Researcher: The target is the DUF6795 domain-containing protein from Oceanobacter mangrovi.

Target sequence: MIKETICAFSGFDGQLFKNGVPLANEKVIRQYEWSDKIHREETTTDENGYFSFESAWEDYEYIIEFHFSIPQRIFYTHDENVIWGGVKQCAYEFSEFGEKRPFLTCDVSDELKGWPVENNLIMTSFKEQEVPHV

Starting minibinder: LREVDRELTPEEARRLGFVEDTLDFLLEMARNPKNKKAAIEAHEAKRDDIKEVLMDVLGYSEEEAEEFNEEFLEELSQ

Co-folded model of the target and the binder:
């Protein structure tokens, strides 16, 4: 039996807006499906709309699983408010974002658009931003 | 989707699982009218990848795979 740890949802730092205004004190829900169970984590944006998630890890046993596909979702407030949705196929930390933990911004009024990472399908209103200052 | 009566390789199973989860996600998106356009655009972006998996793994002809994609698009558009 071979066991590995895989990244089910990479961590990131984020900021929410609504119509260009920071969306403070808003519930953000991160969700993924693994082993036929829904895994949910909630956080709340601060006074300036910032929030973060850490990477979520799962054990993967090749003998038991014949395919690898991780449905991912991020909602704000309720499950109807999708701001990130799709399927992660790669087990590496940050593979859905690139090489490292990103800073992402999302205006919840924006339409979902394709995220430019190959070998995944992600539709999101998040955008990668260079942090204006350190 | 067509059932196959042979064992799939791990790679074939992975490709099929991704397609199945993708199609399920797109239908979920399309249930909300505000996301329907995005779901249609996402399907268009993956249309060829879906066709390739249907043909390679499930044995669809090219015509059958194209027909599947057209029927799926109609379902998204409802």
């Amino acid at each position: 039996m071979i066991k590995e740890t895989i990244c089910a949802f990479s961590g990131f730092d984020g900021q929410l807006f609504k119509n260009g205004v920071p969306l403070a004190n808003e519930k953000v829900i991160r969700q993924y499906e693994w082993s036929d169970k829904i895994h949910r984590e909630e956080t709340t944006t601060d006074e300036n709309g910032y929030f973060s998630f850490e990477s979520a890890w799962e054990d993967y046993e090749y003998i038991i699983e014949f395919h690898f596909s991780i449905p991912q979702r991020i909602f704000y407030t309720h499950d109807e408010n999708v701001i990130w949705g799709g399927v992660k196929q790669c087990a590496y930390e940050f593979s859905e974002f690139g090489e490292k933990r990103p800073f992402l911004t999302c205006d919840v009024s924006d339409e979902l658009k394709g995220w430019p990472v190959e070998n995944n399908l992600i539709m999101t209103s998040f955008k990668e931003q260079e942090v204006p200052h350190v | 989707l067509r059932e196959v009566d042979r064992e799939l390789t791990p790679e074939e199973a992975r490709r099929l699982g991704f397609v199945e989860d993708t199609l399920d996600f797109l239908l979920e998106m399309a249930r909300n009218p505000k996301n329907k356009k995005a779901a249609i655009e996402a399907h268009e972006a993956k249309r060829d990848d879906i066709k390739e998996v249907l043909m390679d793994v499930l044995g669809y002809s090219e015509e059958e795979a194209e027909e599947f994609n057209e029927e799926f698009l109609e379902e998204l558009s409802q």

Modeller: Every structure and effect described here comes from computational prediction, not measurement.

Researcher: What happens on changing phenylalanine 18 to glutamine and threonine 22 to glutamine, in the binder's first helix?

Modeller: The pair is predicted to improve binding, so this mutant becomes the reference on which further mutations are made. Phe18 lay against target Val87, Gln89, Asn120 and Leu121. Gln18 instead touches His67 and Gln89 and hydrogen-bonds to the target backbone at Phe68 and Gln89. Gln22 keeps threonine's contact with target Leu121 and adds a hydrogen bond to Gln89. Amides can both donate and accept hydrogen bonds, which probably suits this polar patch, though neither mutation can be credited alone.

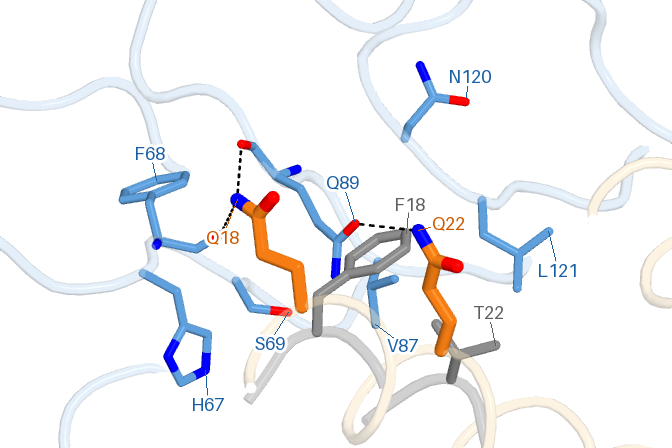
Phenylalanine 18 to glutamine and threonine 22 to glutamine near target His67, Gln89 and Leu121, with old side chains gray, new ones orange and target residues blue. Here and below, any dashes link polar atoms that lie close in one sampled model; a bond that most other predictions lack is treated as absent in the text.

Researcher: What about glutamine 22 to asparagine with phenylalanine 25 to tyrosine?

Modeller: Predicted binding is greatly impaired. In the reference, Gln22 bonds to target Gln89, and Phe25 rests on the target's strands at Arg73, Gly85, Gly86, Leu121 and Met123. The mutant cannot be placed reliably, so I can only suggest that asparagine is too short or tyrosine's hydroxyl is hard to accommodate.

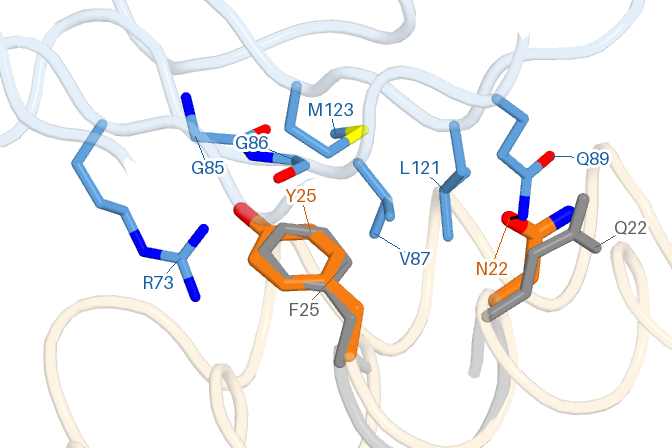
Glutamine 22 to asparagine and phenylalanine 25 to tyrosine, with target Gly85, Gly86, Gln89 and Leu121.

Researcher: And arginine 14 to aspartate with glycine 17 to serine?

Modeller: These are predicted to impair binding. Arg14 leans on target loop residues Phe66 and His67, while Gly17 just grazes His67. The mutant's position is uncertain, but losing arginine's reach or crowding the space beside glycine could each contribute.

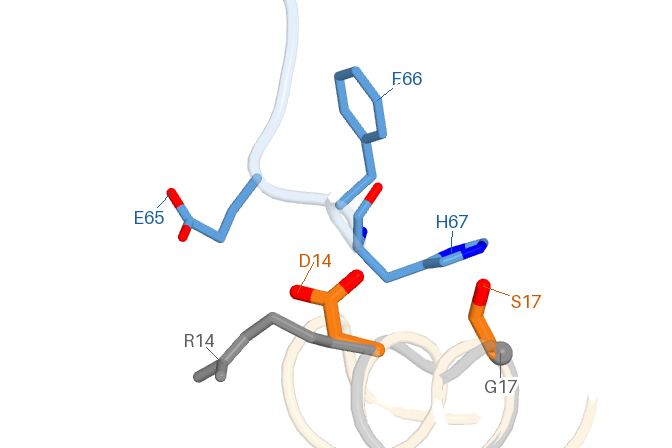
Arginine 14 to aspartate and glycine 17 to serine, overlaid on the reference pose beside target Glu65, Phe66 and His67.

Researcher: How does alanine 13 to isoleucine fare?

Modeller: Predicted binding is about the same, so alanine stays. Ala13, in the first helix, has no lasting target contact, whereas isoleucine reaches target Phe66. That extra hydrophobic contact seems to add little.

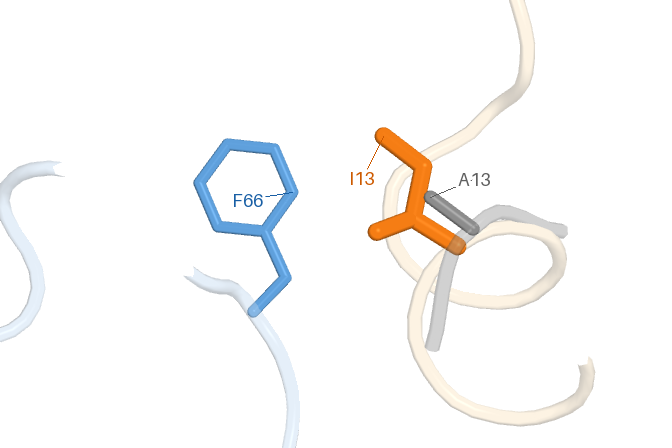
Alanine 13 to isoleucine beside target Phe66.

Researcher: In the binder's second helix, what does lysine 37 to phenylalanine do?

Modeller: It leaves modelled binding essentially unchanged and is not kept. Lys37 forms a salt bridge with target Glu111, and phenylalanine finds no steady partner. The bridge appears dispensable here, perhaps because water competes for both charges.

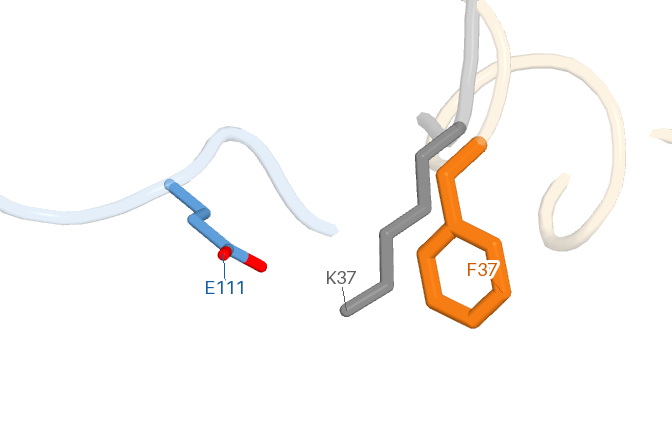
Lysine 37 to phenylalanine, with target Glu111.

Researcher: What about glycine 17 to threonine?

Modeller: That is predicted to impair binding. Like glycine, threonine only brushes target His67, now along with Ser69. However, binder Gln18 loses its contact with His67 and the hydrogen bond from its own backbone to target Gln89, and binder Asp21 loses its bond to His67. A branched side chain may keep the helix from settling against this loop.

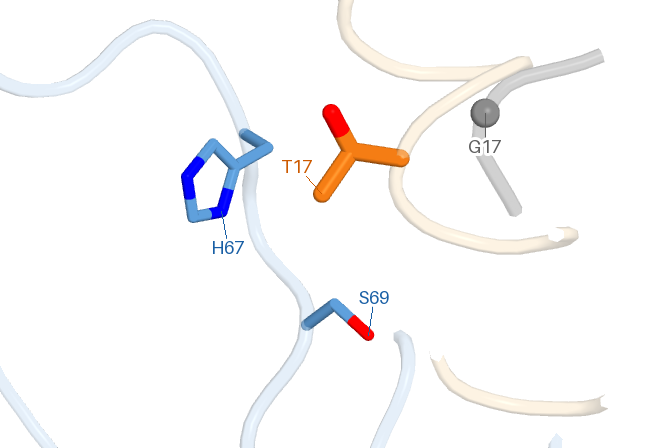
Glycine 17 to threonine near target His67 and Ser69.

Researcher: Suppose we change glutamine 18 to leucine and leucine 26 to phenylalanine, both in the first helix?

Modeller: The prediction is impaired binding. Leu18 cannot make glutamine's side-chain hydrogen bonds and only skims target Ser69 and Gln89, while Phe26 loses leucine's contact with target Leu121. The binder shifts, gaining some contacts elsewhere but losing the bonds from its Asp21 to target His67 and its Gln22 to target Gln89. Disruption of this polar network is a plausible cause, though either mutation could drive it.

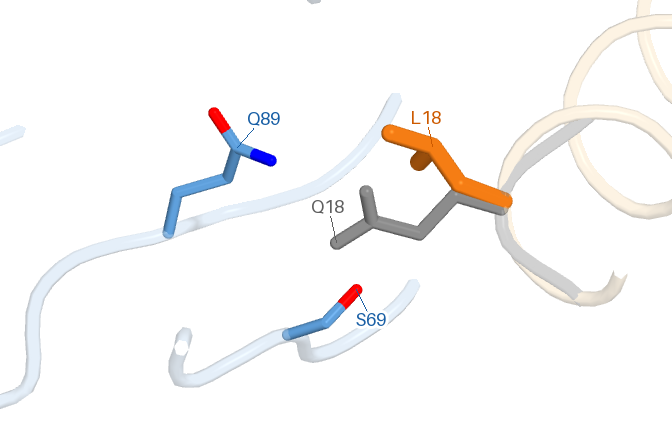
Glutamine 18 to leucine near target Ser69 and Gln89, with the old binder overlaid on the new pose.

Researcher: What comes of methionine 29 to phenylalanine?

Modeller: It is predicted to improve binding greatly, and this mutant becomes the reference. Met29, further along the first helix, touched only target Met123. The ring reaches Val82 and Leu112 as well, and probably fills this hydrophobic patch better than a flexible chain does. Nearby, binder Leu26 gains target Met123, and binder Phe25 trades Leu121 for Val87. At the polar patch, the backbone of binder Gly17 gains a hydrogen bond to target His67, while Gln18 loses its bond to target Phe68.

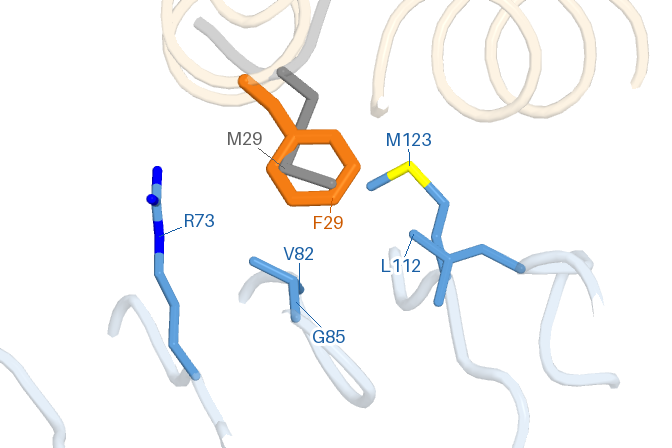
Methionine 29 to phenylalanine among target Val82, Leu112 and Met123.

Researcher: And phenylalanine 25 to methionine?

Modeller: This one is expected to impair binding. Phe25 covers target Pro71, Gly85, Gly86, Val87 and Met123. Methionine loses Pro71 but keeps the rest and adds Arg73 and Leu121, so the contacts alone do not explain the result. A flat ring may fit better over the surface left open by the target's glycines.

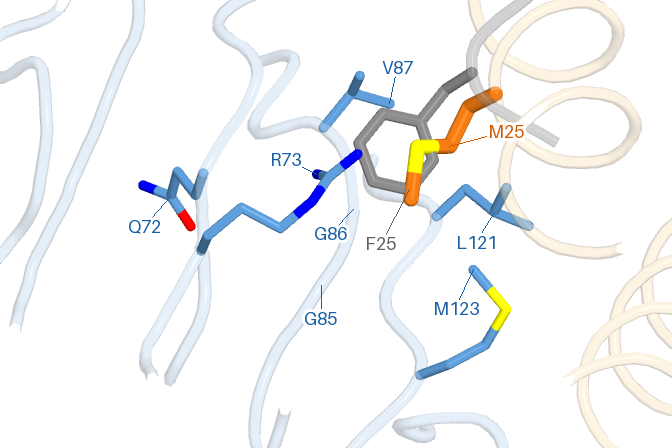
Phenylalanine 25 to methionine, with target Arg73, Gly85, Gly86, Val87 and Met123.

Researcher: What does glutamate 28 to proline do?

Modeller: It makes little difference to predicted binding, and the reference stands. Glu28 hardly reaches target Arg73, and proline has no stable contact, so little is lost at the interface. Proline often disturbs helices, but no clear penalty shows at this spot in the first helix.

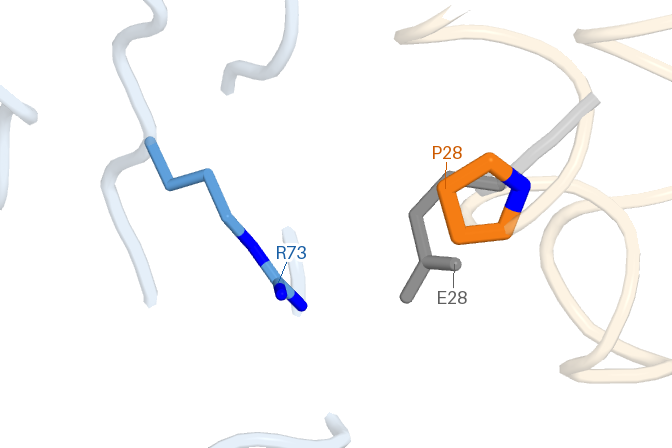
Glutamate 28 to proline, with target Arg73.

Researcher: How about arginine 14 to lysine with glutamine 22 to tyrosine?

Modeller: Together they are predicted to impair binding severely. Arg14 rested on target His67, whereas lysine only grazes it and Phe66. Tyr22 still touches target Leu121 but gives up glutamine's packing and hydrogen bond with Gln89. Binder Lys46 also loses its bond to the backbone of target Asn120. The lost hydrogen bonds may matter, but the mutations' effects cannot be separated.

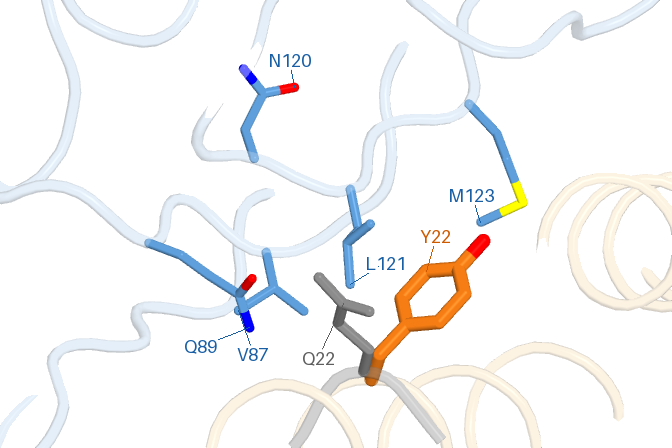
Glutamine 22 to tyrosine near target Gln89, Asn120 and Leu121.

Researcher: What follows from lysine 34 to glutamate and alanine 38 to glutamate, in the second helix?

Modeller: A large impairment of binding is predicted. Glu34 loses lysine's hydrogen bond to the backbone of target Glu80. Ala38 sat against target Leu112 and Met123, and its replacement puts a negative charge near target Glu111. Binder Phe29 also slips off target Val82, and binder Leu26 off Met123. Repulsion, the missing bond and disturbed packing could all contribute.

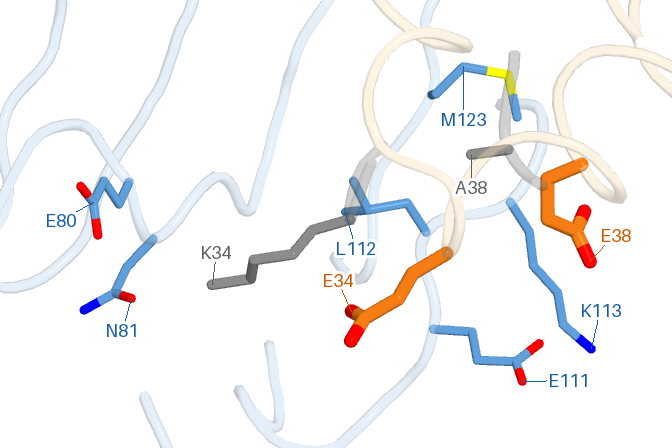
Lysine 34 to glutamate and alanine 38 to glutamate, with target Glu80, Glu111, Leu112 and Met123.

Researcher: And alanine 38 to leucine with lysine 46 to leucine?

Modeller: Modelled binding is strongly impaired. Leu38 touches the same target residues as alanine. Leu46, also in the second helix, keeps lysine's contact with target Leu121 but loses the hydrogen bond to Asn120's backbone. Binder Gln22 and Leu26 come away from Leu121, with Gln22 picking up target Asn119 and Asn120. Extra bulk at 38 or the missing bond at 46 may change how the helices sit.

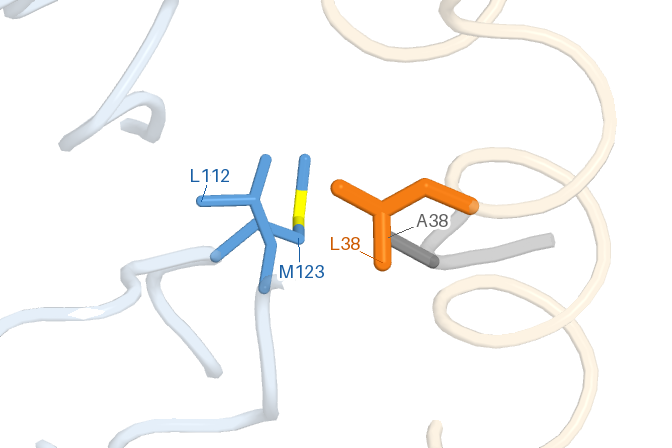
Alanine 38 to leucine beside target Leu112 and Met123.

Researcher: What about phenylalanine 25 to serine?

Modeller: It is predicted to impair binding sharply. Where the ring spanned target Pro71, the glycines, Val87 and Met123, serine makes only glancing contact with Arg73, Gly86 and Val87. Since methionine costs less, this position seems to need hydrophobic bulk as well as a suitable shape.

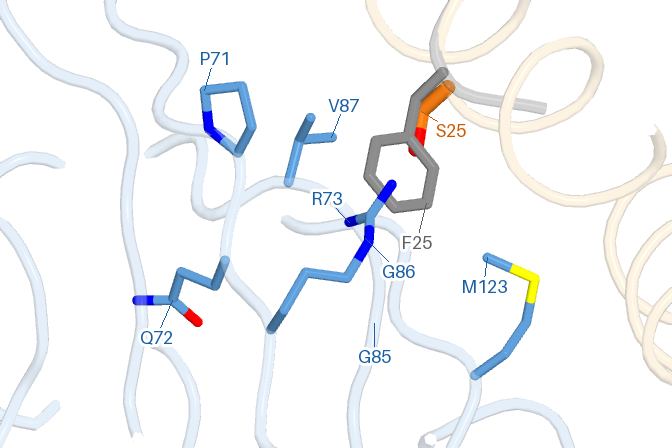
Phenylalanine 25 to serine, with target Pro71, Arg73, Gly86 and Val87.

Researcher: What if phenylalanine 25 to methionine is combined with alanine 38 to leucine?

Modeller: Expected binding is heavily impaired. Phe25 and Ala38 both touch target Met123 in the reference, but no dependable arrangement emerges for the mutant. Methionine alone does less harm, which suggests that leucine adds a cost in this combination, perhaps through crowding.

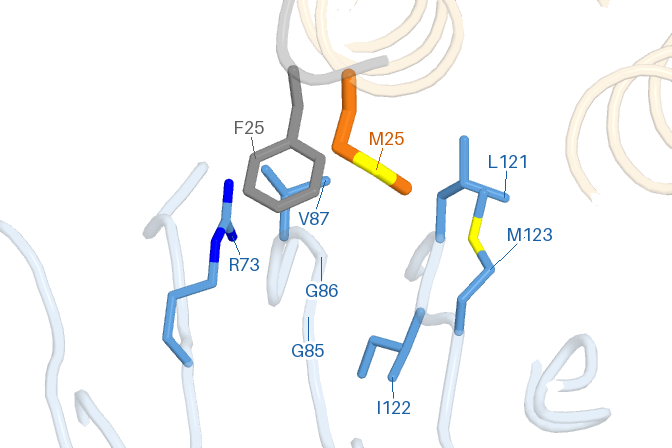
Phenylalanine 25 to methionine near target Gly85, Gly86, Leu121 and Met123.

Researcher: How do aspartate 21 to tyrosine and phenylalanine 29 to valine fare?

Modeller: They are predicted to impair binding greatly. Asp21 hydrogen-bonds to target His67 and Ser69, while Phe29 meets target Val82, Leu112 and Met123. The new contacts are too uncertain to describe. Tyrosine may be too bulky for the polar site, and valine too short for the hydrophobic one.

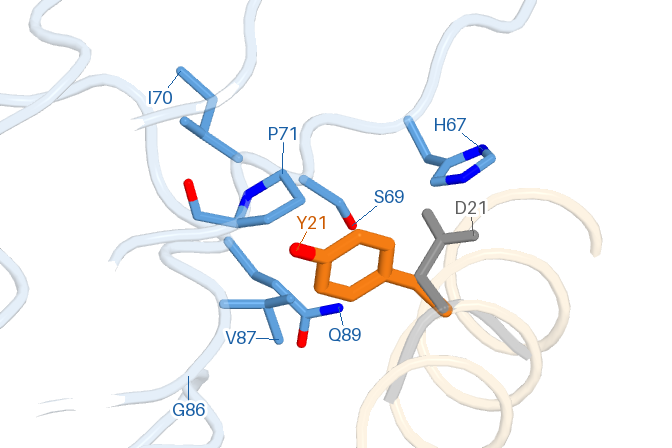
Aspartate 21 to tyrosine, overlaid on the reference pose near target His67, Ser69 and Pro71.

Researcher: And phenylalanine 29 to tyrosine with lysine 46 to histidine?

Modeller: The prediction is a severe impairment of binding, with no trustworthy placement of the binder. Tyrosine might push a hydroxyl into the hydrophobic patch that Phe29 occupies, and histidine might miss lysine's bond to target Asn120. Either or both could be responsible.

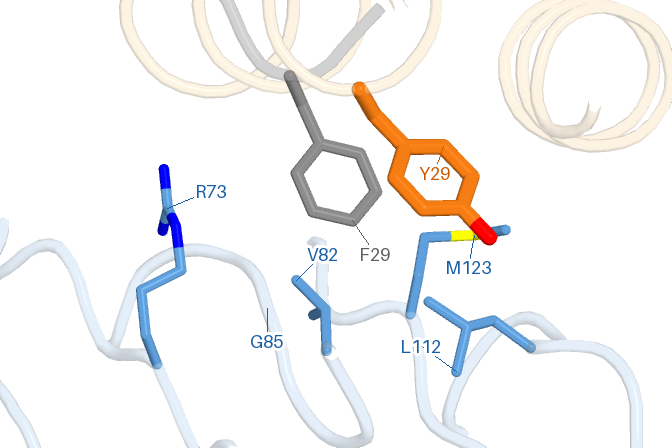
Phenylalanine 29 to tyrosine, with target Val82, Leu112 and Met123.

Researcher: Which design comes out best overall?

Modeller: The one carrying phenylalanine 18 to glutamine, threonine 22 to glutamine and methionine 29 to phenylalanine. Together these are predicted to improve binding greatly over the start.

Final sequence: LREVDRELTPEEARRLGQVEDQLDFLLEFARNPKNKKAAIEAHEAKRDDIKEVLMDVLGYSEEEAEEFNEEFLEELSQ

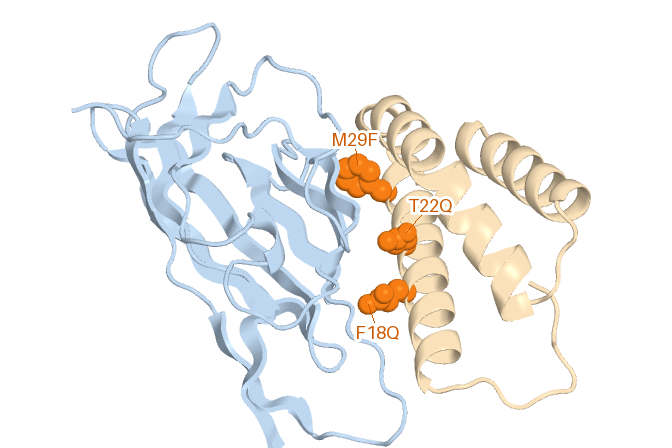
The whole final complex, with the target pale blue, the binder pale orange and the side chains that differ from the start as orange spheres.

Researcher: So what does this target want from a binder?

Modeller: The predictions favor a first helix that joins a polar patch to a hydrophobic one. Binder Gln18, Asp21 and Gln22 supply hydrogen bonds around target His67, Ser69 and Gln89, with Arg14 alongside and glycine at 17 leaving room. Phenylalanine is favored at 25, over the target's Gly85 and Gly86, and at 29, against Val82, Leu112 and Met123, with binder Leu26 packing beside them. Both rings outperform methionine in direct comparisons.

On the second helix, the favored design keeps small Ala38 and Ala42 against target Met123, and has Lys34 and Lys46 bonding to the target backbone. That evidence is weaker, since 42 is untested and the others change only in paired mutations. The mutations at 13, 28 and 37 matter little. The predictions argue against branching at 17 or removing the ring at 25 and, more tentatively, against disrupting the polar network, adding hydroxyls to the rings, or putting bulk or negative charge at 38.